Researcher: A largely helical surface that mixes small alanines with long, charged side chains poses a double problem: a binder has to cover the nonpolar patches while accommodating the charges beside them. Here that surface belongs to a GYD domain-containing protein from a Deltaproteobacteria bacterium, and the binder is an antibody Fv.

The target sequence is: MPVYVSLLRFTQQGVEAVKEQGSRMDRIKEAYRAAGGELIAYYATRGRYDGIAVYRMKDDAAAAAFCLAIMSKGNVRSETMRAFEEAEYREILGNLPS

The starting design is: VH: QVQLKQSDAELVKPGASVKISCKASGYTFTKYLIHWVKQKPEQGLDWIGYIDPEDGDTKYNEKFKDKVTLTADKSSSTASMHLNSLTSEDSAVYFCKRLDSDNAYWGQGTTLTVSS VL: DILMTQSHKFMSTSVGDRVSITCKASQDVVLFLAWYQQKPGRSPKVLIYSARYRATGVPDRFTGSGSGTDFTLTISNVQSEDLTDYFCQQLFDEPQTFGVGTKLELK

Predicted structure:
Amino acid sequence: MPVYVSLLRFTQQGVEAVKEQGSRMDRIKEAYRAAGGELIAYYATRGRYDGIAVYRMKDDAAAAAFCLAIMSKGNVRSETMRAFEEAEYREILGNLPS
Amino acid sequence: QVQLKQSDAELVKPGASVKISCKASGYTFTKYLIHWVKQKPEQGLDWIGYIDPEDGDTKYNEKFKDKVTLTADKSSSTASMHLNSLTSEDSAVYFCKRLDSDNAYWGQGTTLTVSS
Amino acid sequence: DILMTQSHKFMSTSVGDRVSITCKASQDVVLFLAWYQQKPGRSPKVLIYSARYRATGVPDRFTGSGSGTDFTLTISNVQSEDLTDYFCQQLFDEPQTFGVGTKLELK
């Protein structure tokens, strides 16, 4: 399954709800499963972003739908990248034109 | 080989309390939420809530928050649902379930009958 | 709460037919929709997750489609073992909610 990285920023609504962050993370793990995916790792961060989520989804459409669903709740905005694990990246490098 | 084995059917009187158990096997019990669902004949299914076995955190459907208490015991890999002050409206089949990315695992169900 | 509506409680079909069961959400649930099959006295069995993906071991004749508010479970080449109950469930928001079910019967 493809891997994705989402960089997260709280909206103002999300900042106001921050006290429930732990309980929300457990629900978010379940939400990834409901979408057919899996949360690999989450890091709370300080700086430009408030969090980083690394996860698997079935395909780009599933990842996009999940990101839209999360953002539609109004607590976060995300910037999402398709990521390639080491084995995938080695295959990509091996296929580069000469 | 993921299994959720529920306790046997219960016949109880109004006003009593009951405990329905759900023993998990074939996976790491603390890594997944256990959800509970009520099914009445002809009325479909109601989501009751979940428990996180890792730390005991719970979420309840508002309509069940005064009726139901969810617990989990890590040492026995068992989630339990306690129903209090039973009435005939509580007569139903109750399921535990665990969600996965490409499947959902359900217990076999526990029939609760509340009768005078 | 998000209301899940299955407009037909009962649907009649014949073995070999193609049948479509519908489910409508009262608000946008994106793709957070599962379809279940339930035989009498048994627990639900998931057929479709995320509106469109078959769960492990589910035959190809079961397909899911739709997004947002309108969802369809289609059974191609209906078999005798398919003549049972089908439910949708939204997992977008809490409380999670279910359709009341559609019973597929022999014509």

Modeller: Every structure and every effect on binding discussed here is a computed prediction, not a measurement. H: and L: mark the antibody's heavy and light chains, each numbered sequentially, and residues without a prefix are the target's. Each variant is built on and compared with the reference, the best design so far.

Researcher: L:V30, in CDR-L1, rests against A65 and A69. Would L:V30→F compromise the binder's hold?

Modeller: Unlikely; the predicted hold tightens greatly, and this variant becomes the reference. The phenylalanine lies against L68, A69 and S72. Its broad ring probably covers more of this mostly nonpolar helix face than a short valine can.

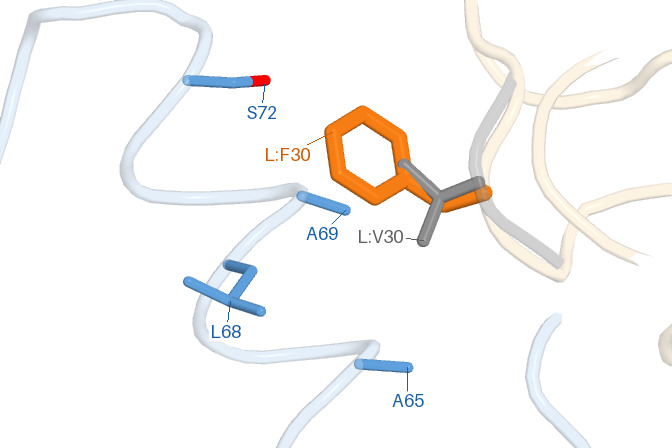
L:V30→F beside A65, L68, A69 and S72, with the old side chain in gray, the new one in orange and target residues in blue. Dashes in these pictures mark polar contacts in a single prediction; the text counts only contacts that most of the models share.

Researcher: L:S50, in CDR-L2, touches A35 and hydrogen-bonds to its backbone. Is the design a worse binder after L:S50→D?

Modeller: Yes, it is predicted to bind far worse, so serine stays. The variant has no reliable pose from which to read contacts. Plausibly, a carboxylate is costly to bury here and cannot donate a hydrogen bond as the hydroxyl can.

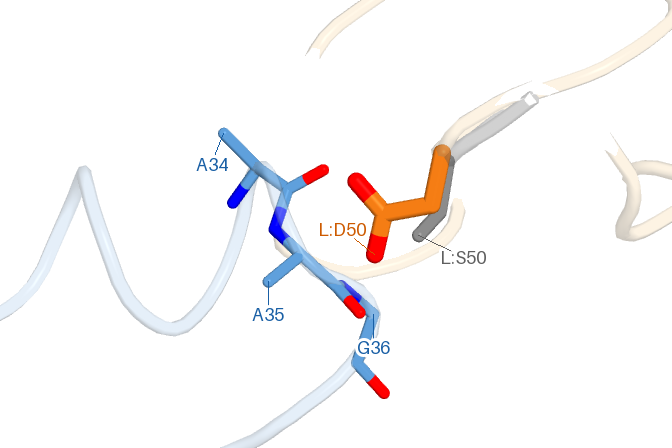
L:S50→D laid onto the earlier design's pose, near A34, A35 and G36.

Researcher: H:L33, in CDR-H1, leans on E30. Could H:L33→Y boost binding?

Modeller: No, it likely reduces binding sharply, and leucine is kept. Again the binder cannot be placed with confidence. Tyrosine may be too bulky for the space against this helix.

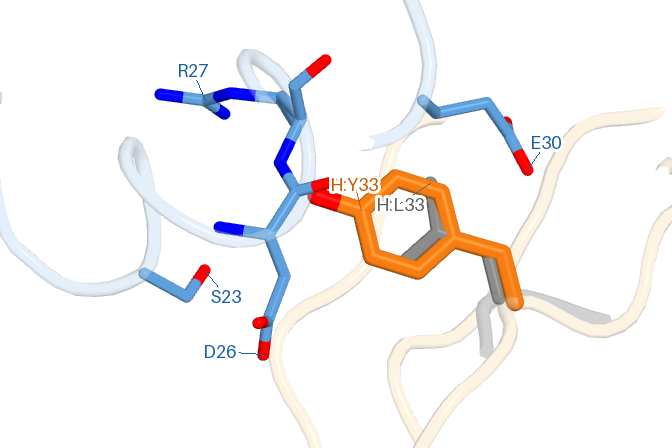
H:L33→Y superimposed on the earlier design's pose, with S23, D26, R27 and E30.

Researcher: H:Y32 lies against R33. L:F92, in CDR-L3, contacts A69 and K73, with a backbone hydrogen bond to K73. What is the predicted consequence of H:Y32→E/L:F92→I?

Modeller: Decline. Neither substitution is kept. The glutamate forms a salt bridge with R33, while the isoleucine retains the backbone bond but loses the ring's packing. An exposed salt bridge may not repay the loss of aromatic contact, though the two effects cannot be separated.

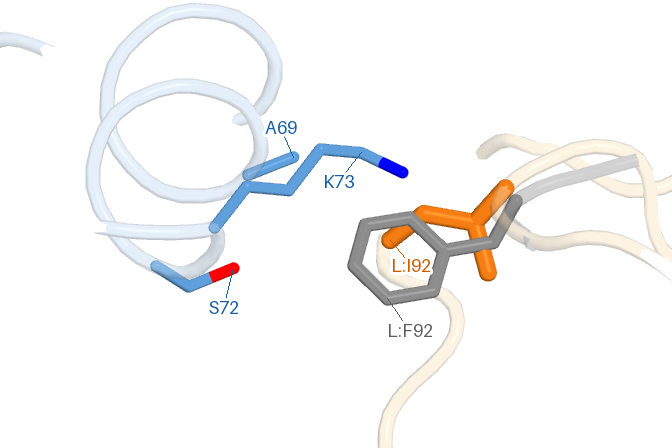
L:F92→I with A69, S72 and K73.

Researcher: H:K31 only grazes R33, and H:E54, in CDR-H2, only grazes D26. Would H:K31→E/H:E54→K weaken the hold?

Modeller: Unlikely; the hold would probably tighten, and this becomes the reference. H:E31 makes a salt bridge with K29 and a backbone hydrogen bond to R33. H:K54 pairs with D26, although it also approaches the positive K29, and H:D55 gains a salt bridge with R24. Each substitution replaces a charge that matched its target neighbour with an opposite one, which probably explains the gain, but the credit belongs to the pair.

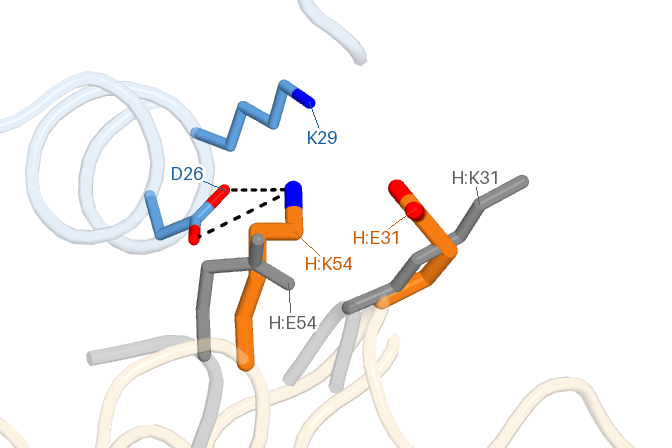
H:K31→E/H:E54→K with D26 and K29.

Researcher: L:F32 covers A34, A35, F66 and A69. L:Y53 rests on K58 and hydrogen-bonds to D59. Does L:F32→L/L:Y53→R make a worse binder?

Modeller: Yes, far worse in the prediction, so the reference stands. The leucine reaches only A34 and A35. The arginine still lies against K58 but loses the bond to D59, and the hydrogen bond from L:Y49 to K58 also goes. A positive charge beside that lysine may be unwelcome, but this variant alone cannot apportion the loss.

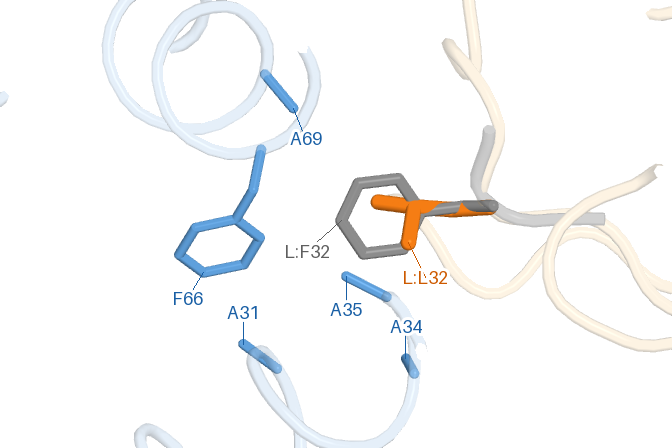
L:F32→L with A31, A34, A35, F66 and A69.

Researcher: H:L33 contacts E30, and H:L99, in CDR-H3, sits against E30, R33 and A34. Could H:L33→Y/H:L99→I strengthen binding?

Modeller: No, predicted binding falls steeply, with no dependable pose, and both leucines stay. The tyrosine did the same alone, so it is the likelier cause, and we learn little about the isoleucine.

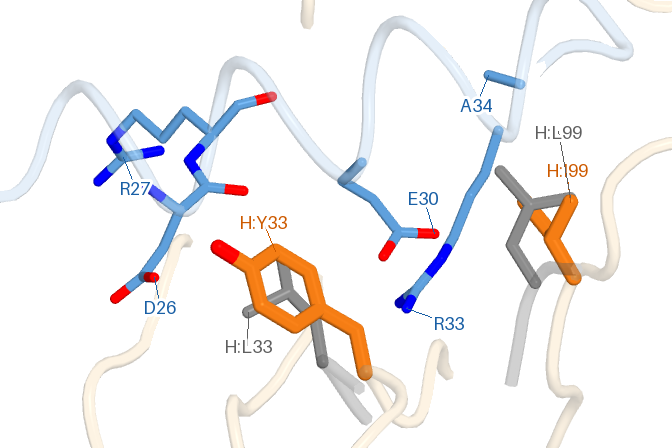
H:L33→Y/H:L99→I with D26, R27, E30, R33 and A34.

Researcher: Take L:F32→L by itself, replacing the ring that spans A34, A35, F66 and A69. What is the expected effect?

Modeller: None. Modelled binding is about level, and phenylalanine remains. The leucine keeps only A35, while L:Y53 gains packing against D59 and A62, perhaps in compensation. The large loss from L:F32→L/L:Y53→R therefore points to the arginine, either alone or in combination with the leucine.

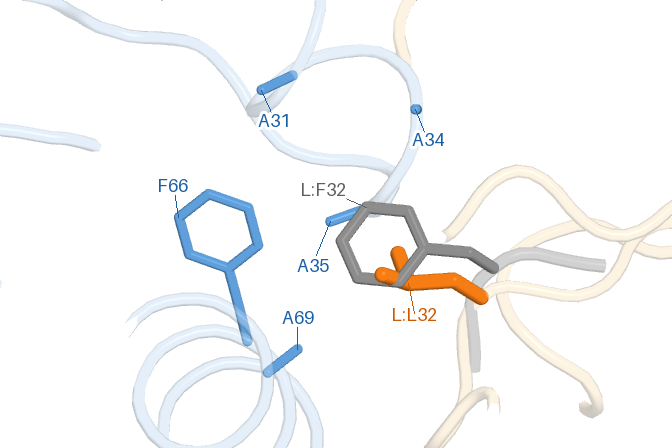
L:F32→L on its own, with A31, A34, A35, F66 and A69.

Researcher: L:F30 lies along L68, A69 and S72. Would the reversal L:F30→V compromise the hold?

Modeller: Yes, it likely would, so the ring stays. Valine touches only A69, and the distant salt bridge between H:D55 and R24 disappears. This supports the idea that the ring's wider coverage matters, even with the new heavy-chain charges present.

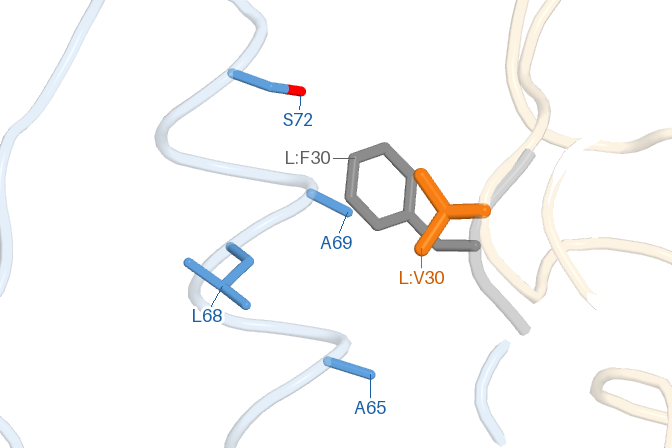
L:F30→V with A65, L68, A69 and S72.

Researcher: H:Y32 rests on R33, and H:S101, in CDR-H3, just brushes R33, G36 and G37. Is binding worse after H:Y32→D/H:S101→T?

Modeller: Yes, it is computed to be far worse, and both are dropped. The aspartate forms salt bridges with K29 and R33, while the threonine makes only slight contact. However, the backbone bond from H:E31 shifts from R33 to K29, and H:R98 comes close to the like-charged R33. Both variants with an acid at H:32 fare worse, suggesting that the ring suits R33 better, although each carries another substitution.

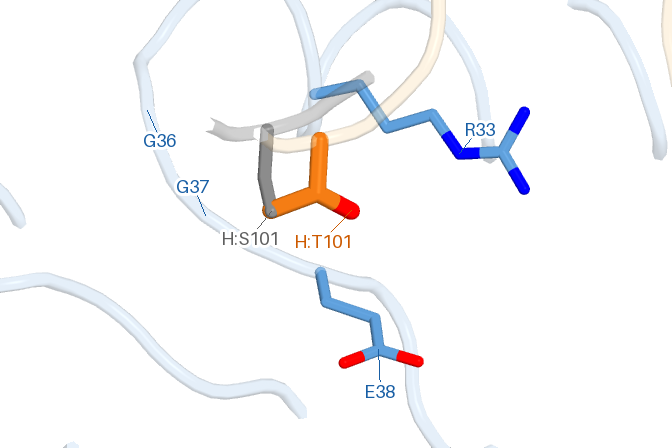
H:S101→T with R33, G36, G37 and E38.

Researcher: H:H35 hydrogen-bonds to E30. Could H:H35→R boost binding?

Modeller: No, it likely reduces binding, so histidine is retained. The arginine makes a salt bridge with E30, but H:L99 loses its contact with that residue, and L:Y49 no longer packs against K58. The longer side chain may disturb a close fit.

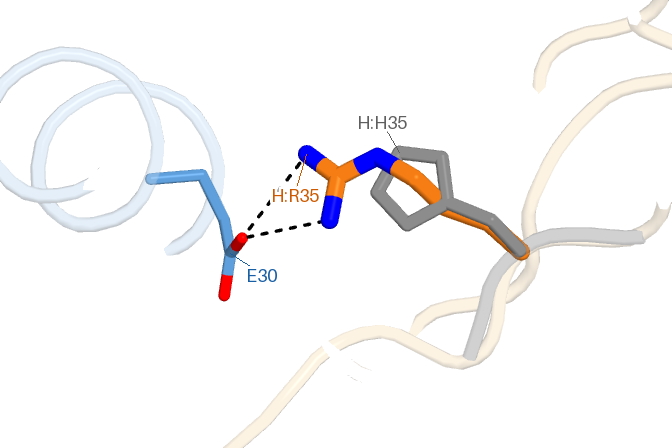
H:H35→R with E30.

Researcher: H:D52 presses against D26, acid beside acid. The framework residue L:Y49 contacts G36 and K58 and hydrogen-bonds to the latter. What verdict describes the prediction for H:D52→I/L:Y49→V?

Modeller: Improvement. This is the new reference. The isoleucine fits against S23, D26 and R27, whereas the valine scarcely reaches K58. H:L33 gains contact with D26 and H:D55 bonds to S23, though salt bridges to R24 are lost. Relief of the repulsion with D26 is a plausible reason, but neither substitution is tested alone.

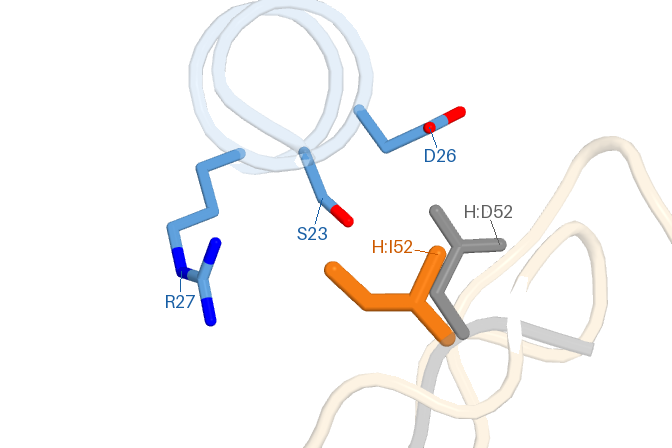
H:D52→I with S23, D26 and R27.

Researcher: H:L33 now touches D26 and E30, while H:T58 hardly meets R27. Would H:L33→S/H:T58→I loosen the hold?

Modeller: Yes, it probably would, and the reference is unchanged. The serine hydrogen-bonds to E30 but gives up D26, and H:I58 remains peripheral. H:I52 loses S23 and R27, and H:D55 ends up near the like-charged D26. Leucine may help seat the neighbouring loop, though H:I58 could share the blame.

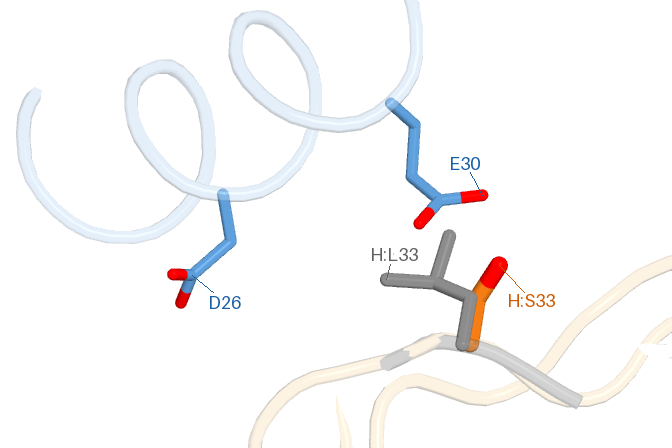
H:L33→S with D26 and E30.

Researcher: L:F30 covers L68, A69 and S72, and L:L91 sits on A34. Is L:F30→S/L:L91→Y a worse binder?

Modeller: Yes, it is predicted to bind much worse, and neither is adopted. The serine only skims A65. The tyrosine keeps contact with A34 and bonds to its backbone, but L:F32, L:S50 and H:L99 all lose packing nearby. Uncovering one helix and crowding the other could both contribute.

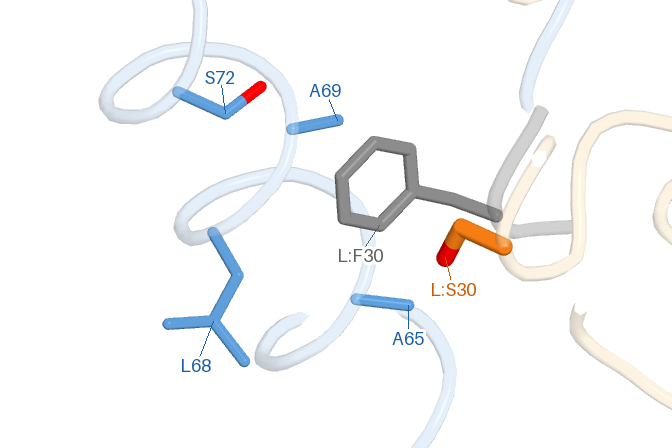
L:F30→S with A65, L68, A69 and S72.

Researcher: With L:F30 on that same patch and L:D93 only just reaching K73, could L:F30→Q/L:D93→N enhance binding?

Modeller: No, binding is expected to fall, so the reference holds. The glutamine touches A69 and bonds to its backbone, and the asparagine bonds to K73, but L:F92 loses its packing on K73. The new hydrogen bonds apparently do not replace the lost nonpolar contact, and removing the acid near K73 may also cost something.

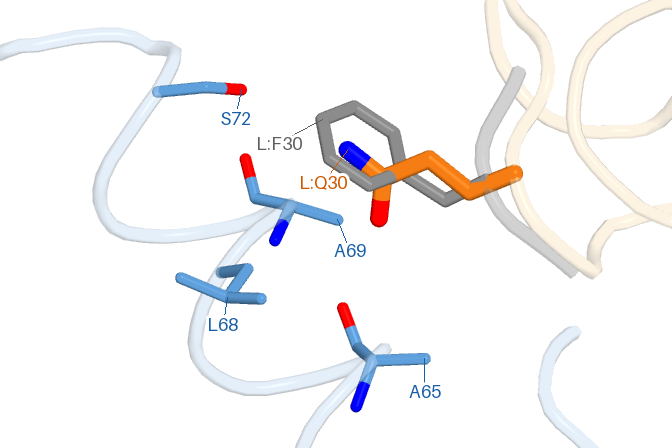
L:F30→Q with A65, L68, A69 and S72.

Researcher: H:I52 contacts S23, D26 and R27, and H:L99 contacts E30, R33 and A34. What is the predicted effect of H:I52→V/H:L99→I?

Modeller: None. Modelled binding is about the same, and the reference is kept. The valine touches only D26, H:I99 keeps the leucine's partners, and H:D102 gains a salt bridge with K58. Unless opposing effects cancel, both positions accept a similar aliphatic residue, and shedding the charge at H:52 may matter more than isoleucine's extra reach.

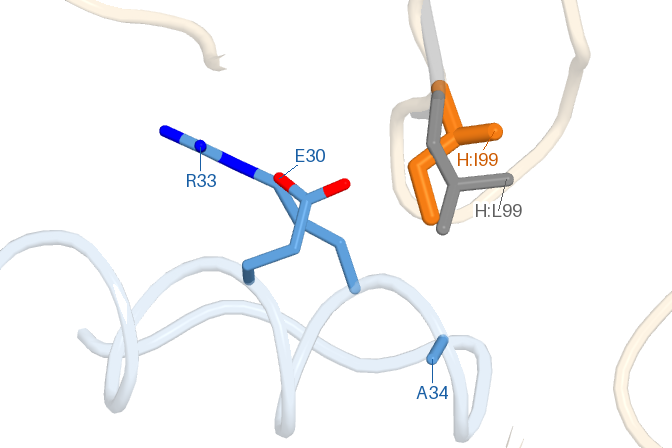
H:L99→I with E30, R33 and A34.

Researcher: Which design is best overall?

Modeller: The one carrying H:K31→E/H:D52→I/H:E54→K/L:V30→F/L:Y49→V. It is predicted to bind far better than the starting design, with a confidently modelled interface.

Its sequences are: VH: QVQLKQSDAELVKPGASVKISCKASGYTFTEYLIHWVKQKPEQGLDWIGYIIPKDGDTKYNEKFKDKVTLTADKSSSTASMHLNSLTSEDSAVYFCKRLDSDNAYWGQGTTLTVSS VL: DILMTQSHKFMSTSVGDRVSITCKASQDVFLFLAWYQQKPGRSPKVLIVSARYRATGVPDRFTGSGSGTDFTLTISNVQSEDLTDYFCQQLFDEPQTFGVGTKLELK

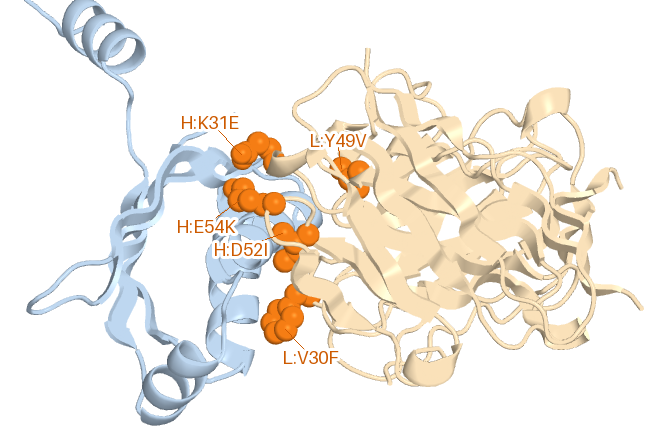
The final complex, with the target in pale blue, the binder in pale orange and side chains that differ from the start as orange spheres.

Researcher: What does this target want from a binder?

Modeller: On the light chain, the predictions favor a large aromatic at L:30 against L68, A69 and S72, the best-supported gain. They also favor keeping the small, neutral L:S50 at the backbone of A35 and, less directly, L:Y53 by K58 and D59, L:L91 on A34 and L:F92 on A69 and K73. L:32 accepts phenylalanine or leucine.

On the heavy chain, they favor an acid at H:31 near K29, with a base at H:54 and an uncharged aliphatic residue at H:52 beside D26, although these gains come from paired substitutions. Around E30 and R33, they favor retaining H:Y32, H:L33 and H:H35, with leucine or isoleucine at H:99.

They argue against tyrosine at H:33, aspartate at L:50, arginine at H:35 and probably at L:53, and small or polar residues at L:30. In these models, new charge pairs appear useful where they replace like charges, but not where they come at the expense of existing packing.